# Fitting an antibody to SH3 domain-binding glutamic acid-rich-like protein

How does an antibody cover a surface where greasy side chains, charged groups and exposed backbone lie side by side? Burying hydrocarbon tends to pay, but every polar group stripped of water needs a new partner. This site on SH3 domain-binding glutamic acid-rich-like protein, built from helices and loops, poses just that problem.

Target sequence: MVIRVFIASSSGFVAIKKKQQDVVRFLEANKIEFEEVDITMSEEQRQWMYKNVPPEKKPAQGNPLPPQIFNGDRYCGDYDSFFESKESNTVFSFLGLKPRLTSKVGKSYLILV

Starting antibody Fv: VH: EVQLVESGGGLVQPGRSLRLSCTASGFTFSKYNMDWVRQAPGKGLEWVAEIEGNTPVPHTEYAESVKGRFTISRDDSKSIVYLQMNSLRTEDTALYYCTRLIVRLYDFFIFAYMDVWGKGTTVTVSS VL: DIQMTQSPSSVSASVGDRVTITCRASQSIKIGLNWYQQKPGKAPKLLIYKADSLESGVPSRFSGSGSGTDFTLTISSLQPEDFASYFCQQGVKDPFTFGGGTKVEME

In silico complex, binder last:
Amino acid sequence: MVIRVFIASSSGFVAIKKKQQDVVRFLEANKIEFEEVDITMSEEQRQWMYKNVPPEKKPAQGNPLPPQIFNGDRYCGDYDSFFESKESNTVFSFLGLKPRLTSKVGKSYLILV
Amino acid sequence: EVQLVESGGGLVQPGRSLRLSCTASGFTFSKYNMDWVRQAPGKGLEWVAEIEGNTPVPHTEYAESVKGRFTISRDDSKSIVYLQMNSLRTEDTALYYCTRLIVRLYDFFIFAYMDVWGKGTTVTVSS
Amino acid sequence: DIQMTQSPSSVSASVGDRVTITCRASQSIKIGLNWYQQKPGKAPKLLIYKADSLESGVPSRFSGSGSGTDFTLTISSLQPEDFASYFCQQGVKDPFTFGGGTKVEME
Repeated sequence: MVIRVFIASSSGFVAIKKKQQDVVRFLEANKIEFEEVDITMSEEQRQWMYKNVPPEKKPAQGNPLPPQIFNGDRYCGDYDSFFESKESNTVFSFLGLKPRLTSKVGKSYLILV
Repeated sequence: EVQLVESGGGLVQPGRSLRLSCTASGFTFSKYNMDWVRQAPGKGLEWVAEIEGNTPVPHTEYAESVKGRFTISRDDSKSIVYLQMNSLRTEDTALYYCTRLIVRLYDFFIFAYMDVWGKGTTVTVSS
Repeated sequence: DIQMTQSPSSVSASVGDRVTITCRASQSIKIGLNWYQQKPGKAPKLLIYKADSLESGVPSRFSGSGSGTDFTLTISSLQPEDFASYFCQQGVKDPFTFGGGTKVEME
């Protein structure tokens, strides 16, 4: 299963651009295999994202804002969920990957790609 | 009833500071981006600053003309957005509006609009 | 930055007239154009968002059209309360920018 980050490359909103970059840069820095899915370049992938974000995460009008993060077909979350997972040291669980231990004693890092 | 009420305007000399406040009511304030827009006497509208909502780490943006001098902030527990204006200049003289910004994604298209405006608070910067 | 050019800068009109205001963007904003009304001494009020969608409570005599770079606000039959200034605004790219405004005045 491959992590998928849904983005809008043509967004004129600085906040959205920065959030998308923060997700991508984190995945790159941790050598996590992922795919960027640009919703402005594929109607099929855009419609897939709209259908596959859980109903409780969808806004009353319009569609969920990028970035949206999946592992294969499993919804991981939006930027705020991702950020919170980093702050609580649960980001690998959030991504559905083998946990990365942060304890000093017996510390080991396992990065799945 | 959704309302935005600005306060803190006044007459000040160049180089001085003011802090504007905007108190929100009638909606879940923490969920929304908030903006400041100003209007100089007899002039059009100029966007000034924005602070993101619905996030633990709100992004802020500023017009180039105020960057480095103005700071936007929010207190979600009190439903207030602030604009700290330092090193004021005569060209900052304007009526300052607080606005609620709606950001939506429809199909492939992300856009925004200001659906609620306060009545404004006047800032006059004069020797 | 996206420049917004509004025309005319003012219009003299009578009650019952059809009034047309245009707005041009310096680059495509697709349908991300908003219209605001501002009466003298009052705050701006959202009329139309997304080029052609009326905000709740806005009379049906107001309509918007256009896409890309060229947009139009139309008042089909001007009423006394419609004498005001009108501003277009692009909502697609930071910094959000406004047109210079159109003042609709009584003849």

All structures and binding outcomes here are computed predictions, with no assay behind them. Each chain is numbered sequentially, with antibody residues marked VH or VL and unmarked residues belonging to the target. Each round compares a substitution with the reference, the best design so far.

## 1. VH Leu105Phe

Problem: VH Leu105, in CDR-H3, nestles against the target's Ile39, Tyr50, Asn63 and Leu65, sharing a backbone hydrogen bond with Asn63. Does phenylalanine push affinity up or down?

Solution: Neither direction, the prediction suggests. The ring keeps those partners and reaches Pro66, while VH Val103 loses touch with Phe13. The pocket seems to accept a larger hydrophobe without rewarding it, so leucine stays.

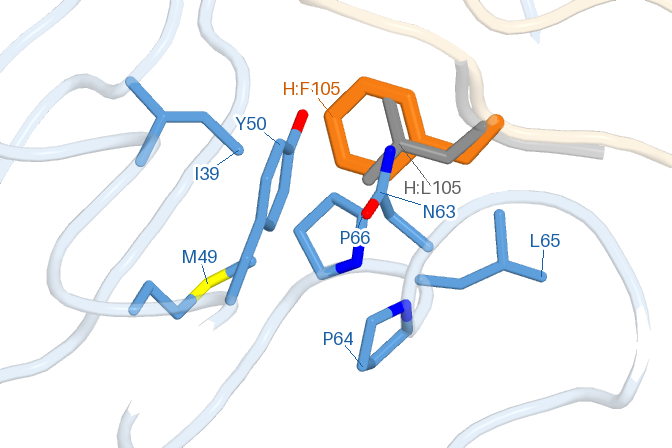
VH Leu105Phe, with the old side chain gray, the new one orange, and target residues including Ile39, Tyr50 and Pro66 blue. Each close-up shows one of several predicted models, with close polar atoms joined by dashes; the text follows the consensus of the predictions, so the two can differ.

## 2. VH Pro56Val

Problem: In CDR-H2, VH Pro56 rests against the target's Asp80. Is valine a help, a hindrance or neither?

Solution: A predicted help, and this becomes the reference. Valine touches Asp80, Phe83 and Glu84, and its backbone hydrogen-bonds to Asp80. Proline has no amide hydrogen to donate, so the gain plausibly comes from supplying one, along with broader packing on the helix.

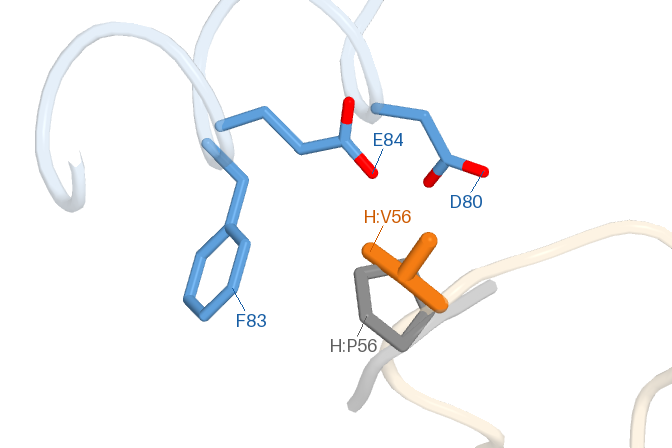
VH Pro56Val beside target Asp80, Phe83 and Glu84.

## 3. VH Leu105Ile

Problem: VH Leu105 now contacts Ile39, Tyr50 and Asn63, with a backbone hydrogen bond to Asn63. What does isoleucine do to binding?

Solution: It weakens predicted binding and is set aside. Isoleucine picks up Leu65 but loses Ile39 and the hydrogen bond. Branching next to the backbone probably fits this pocket poorly, even with hydrophobicity preserved.

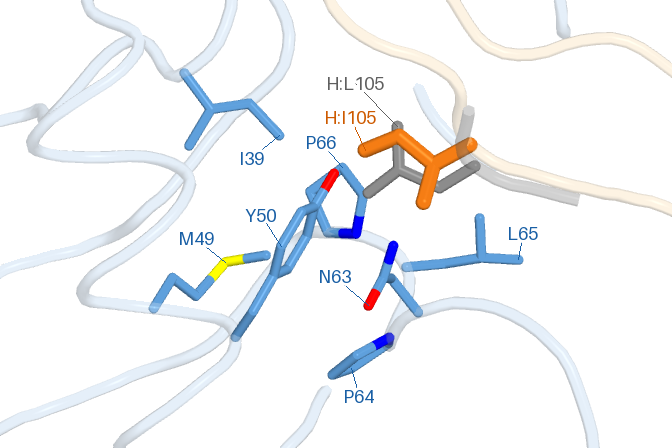
VH Leu105Ile among target Ile39, Tyr50, Asn63 and Leu65.

## 4. VL Asp94Glu

Problem: VL Asp94, in CDR-L3, pairs backbones with Gly12, touches Val14 and hydrogen-bonds to the Val14 backbone. Is glutamate an upgrade or a downgrade?

Solution: A sideways move in the model, so aspartate remains. Both hydrogen bonds survive, though the packing against Val14 goes. The longer carboxylate can apparently do the same polar job.

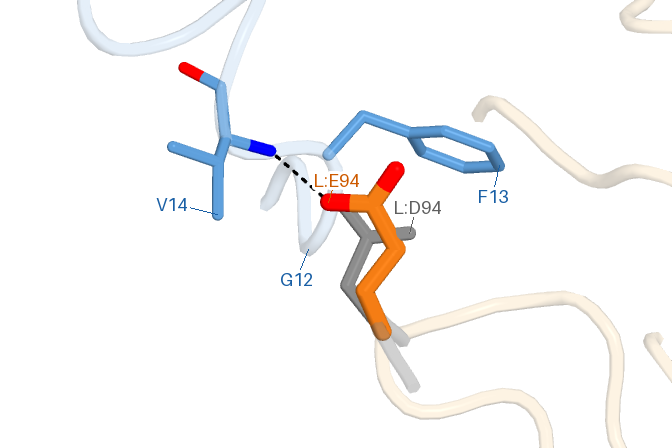
VL Asp94Glu beside target Gly12, Phe13 and Val14.

## 5. VL Asp94Leu

Problem: The same VL Asp94, bonded to Gly12 and Val14, becomes the similarly shaped but nonpolar leucine. Good or bad for binding?

Solution: Bad, by prediction, and the reference stands. The Gly12 backbone bond persists, but both Val14 interactions vanish, and VH Val103 slips off Phe13. Since glutamate sheds the Val14 packing without penalty, the missing hydrogen bond is the likelier cause.

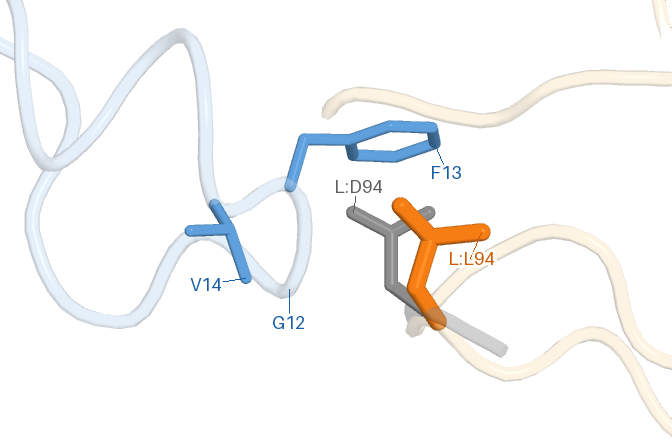
VL Asp94Leu beside target Gly12, Phe13 and Val14.

## 6. VH Ile110Leu

Problem: VH Ile110, in CDR-H3, covers a hydrophobic patch formed by Phe13, Ile16, Leu65 and Pro66. Would leucine tighten or loosen the grip?

Solution: Likely neither, as modelled, and isoleucine is retained. Leucine holds Phe13 and Ile16 while releasing Leu65 and Pro66, which suggests some latitude in how this patch is covered.

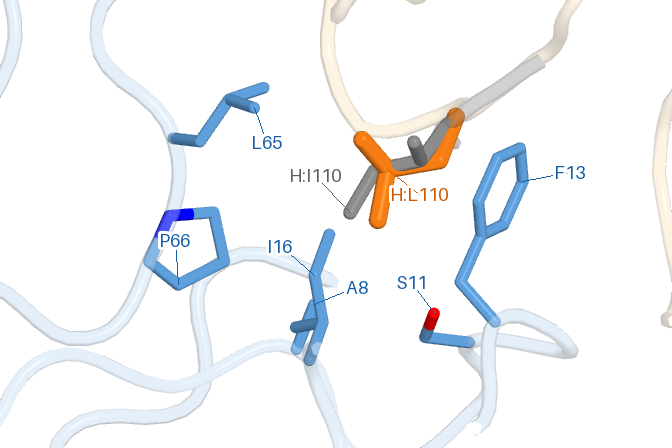
VH Ile110Leu against target Phe13, Ile16, Leu65 and Pro66.

## 7. VH Leu105Phe

Problem: With VH Val56 in place, VH Leu105 sits against Ile39, Tyr50 and Asn63. Does phenylalanine move affinity up or down in this background?

Solution: Computed affinity stays about level, and the reference is unchanged. The ring adds Leu65, Pro66 and a backbone pairing with Asn63. Those extra contacts bring no clear benefit, perhaps because leucine already fills the pocket adequately.

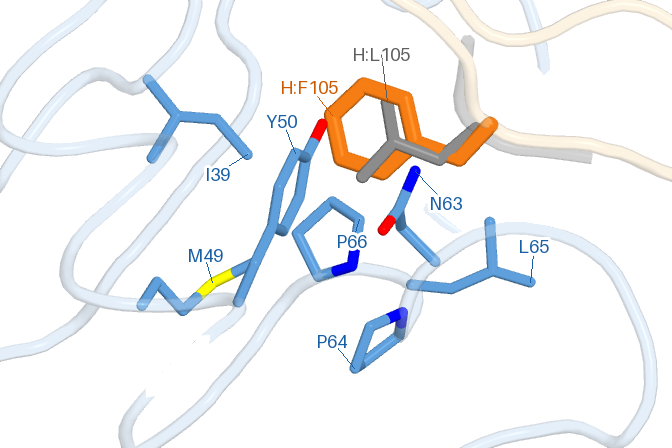
VH Leu105Phe among target Ile39, Tyr50, Asn63, Leu65 and Pro66.

## 8. VH Phe108Ala

Problem: VH Phe108, in CDR-H3, leans on the target's Arg46. What is your verdict on trimming it to alanine: help, hindrance or neither?

Solution: A help to predicted binding, and alanine is carried forward. It touches both Thr40 and Arg46, although hydrogen bonds from VH Arg104 to Gln61 and from the VH Asp107 backbone to Arg46 disappear. The ring may have been too bulky for this fairly polar spot.

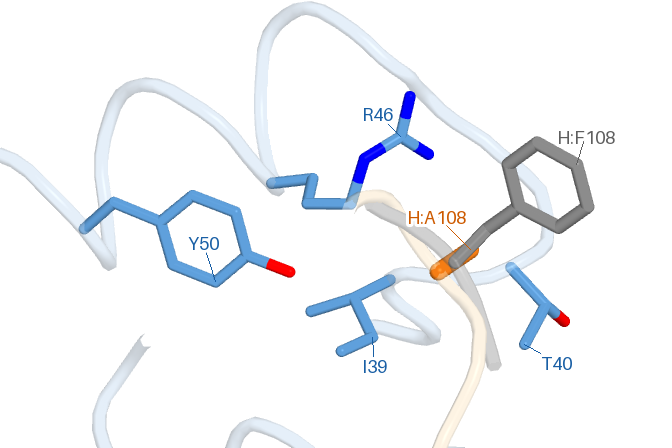
VH Phe108Ala near target Ile39, Thr40, Arg46 and Tyr50.

## 9. VH Tyr106Glu

Problem: VH Tyr106, also in CDR-H3, only grazes Asn63. What does glutamate do to binding?

Solution: It strengthens modelled binding and joins the reference. Glutamate merely brushes Tyr50, Gly62 and Asn63, so contacts do not explain the gain. A charged group may simply suit a largely unburied position better than an aromatic ring.

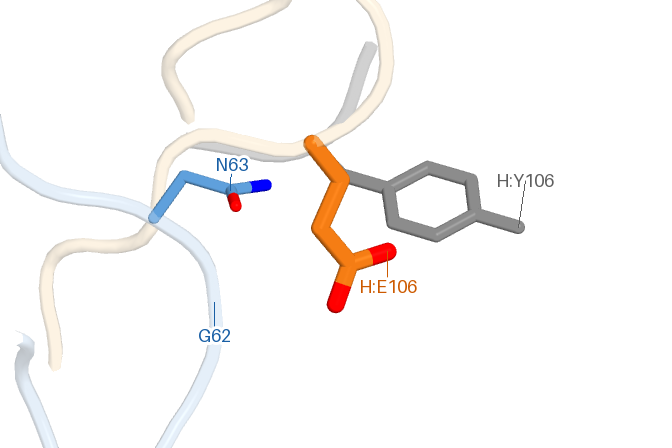
VH Tyr106Glu near target Gly62 and Asn63.

## 10. VH Leu105Asp

Problem: VH Leu105 currently meets Ile39, Tyr50, Asn63 and Leu65, its backbone bonded to Asn63. Is aspartate an upgrade or a downgrade?

Solution: A predicted downgrade, so leucine keeps its place. Aspartate holds Asn63 and hydrogen-bonds to Tyr50, but abandons Ile39 and Leu65. Nearby, VH Arg104 regains its Gln61 bond and VH Ala108 trades Arg46 for Ile39. The new bonds probably cannot repay the cost of putting a charge among hydrophobic side chains.

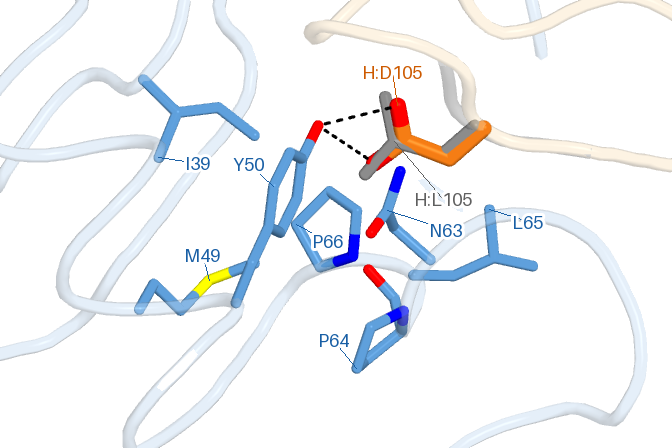
VH Leu105Asp among target Ile39, Tyr50, Asn63 and Leu65.

## 11. VL Lys93Ser

Problem: VL Lys93, in CDR-L3, lies against the target's Gly12. Is serine good or bad for binding?

Solution: Neither good nor bad in the calculation, and lysine stays. Serine makes the same contact, so neither length nor positive charge appears important here.

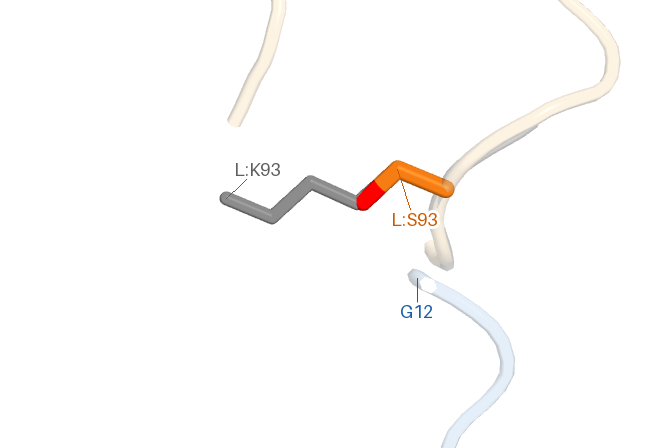
VL Lys93Ser next to target Gly12.

## 12. VH Val103Met

Problem: VH Val103, in CDR-H3, bridges Phe13 and Leu65. Would the longer methionine tighten or loosen the grip?

Solution: The expected grip is much the same, leaving the reference as it is. Methionine keeps both partners, while VH Arg104 bonds to Gln61 and VL Asp94 reaches Phe13. Valine seems to supply enough hydrophobic surface already.

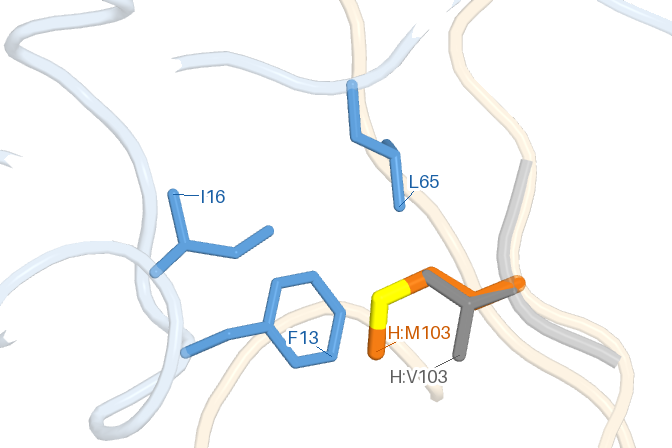
VH Val103Met with target Phe13, Ile16 and Leu65.

## 13. VH Val103Ile

Problem: Isoleucine adds a carbon to VH Val103 where it meets Phe13 and Leu65. Does that send affinity up or down?

Solution: Neither way, by prediction, and valine remains. Isoleucine touches the same pair, supporting the idea that this position accepts nonpolar side chains of several shapes.

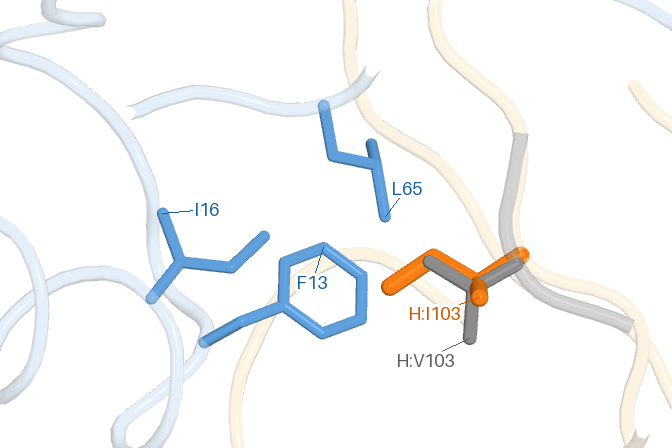
VH Val103Ile with target Phe13, Ile16 and Leu65.

## 14. VH Leu105Ala

Problem: VH Leu105 spans Ile39, Tyr50, Asn63 and Leu65. Is shortening it to alanine a help, a hindrance or neither?

Solution: A hindrance to computed binding, so it is dropped. Alanine preserves the Asn63 contact and backbone bonds but cannot reach Ile39, Tyr50 or Leu65. Those bonds apparently cannot make up for an underfilled pocket.

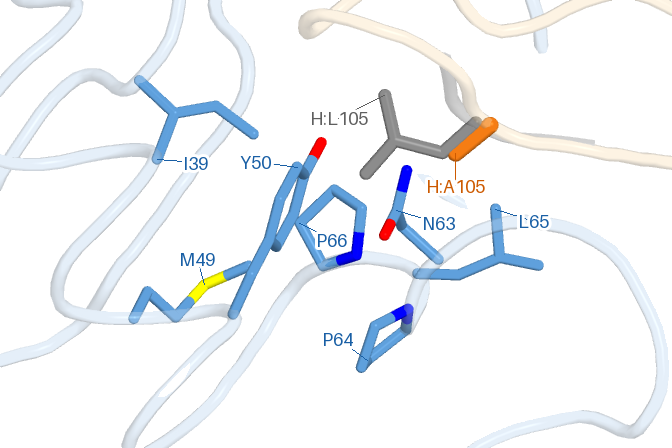
VH Leu105Ala among target Ile39, Tyr50, Asn63 and Leu65.

## What this target wants

The best design is the one from round 9, combining VH Pro56Val, VH Phe108Ala and VH Tyr106Glu. It ranks far above the start in predicted binding, and its interface is modelled with confidence.

Final sequence: VH: EVQLVESGGGLVQPGRSLRLSCTASGFTFSKYNMDWVRQAPGKGLEWVAEIEGNTVVPHTEYAESVKGRFTISRDDSKSIVYLQMNSLRTEDTALYYCTRLIVRLEDAFIFAYMDVWGKGTTVTVSS VL: DIQMTQSPSSVSASVGDRVTITCRASQSIKIGLNWYQQKPGKAPKLLIYKADSLESGVPSRFSGSGSGTDFTLTISSLQPEDFASYFCQQGVKDPFTFGGGTKVEME

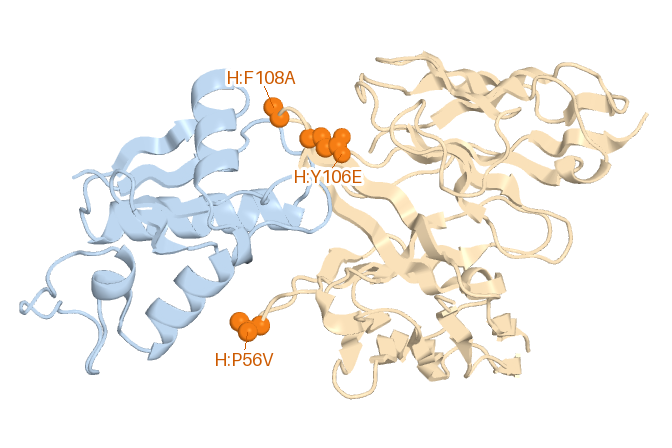
The final complex, with the target pale blue, the antibody pale orange and side chains that differ from the start as orange spheres.

The predictions favor a hydrophobic core supplied by CDR-H3. VH position 105 does best with leucine or phenylalanine, which reach both Ile39 and Tyr50 while the backbone holds Asn63. Around Phe13 there is more freedom: valine, isoleucine or methionine serves at VH 103, and isoleucine or leucine at VH 110.

Around that core, the models prefer valine at VH 56, with its backbone free to bond to Asp80, and a carboxylate at VL 94 for the Val14 backbone. Alanine at VH 108 and glutamate at VH 106 outrank the aromatics they replace, while VL 93 takes lysine or serine. The VH Glu52 salt bridge to Lys19 and the VH Thr55 hydrogen bond to Asp80 are present in both the starting and final designs, though no round tests them.

The choices predicted to cost binding are isoleucine, aspartate or alanine at VH 105, proline at VH 56 and leucine at VL 94. Extra contacts alone are an unreliable guide, so ask whether each side chain matches the shape and polarity of the surface it covers.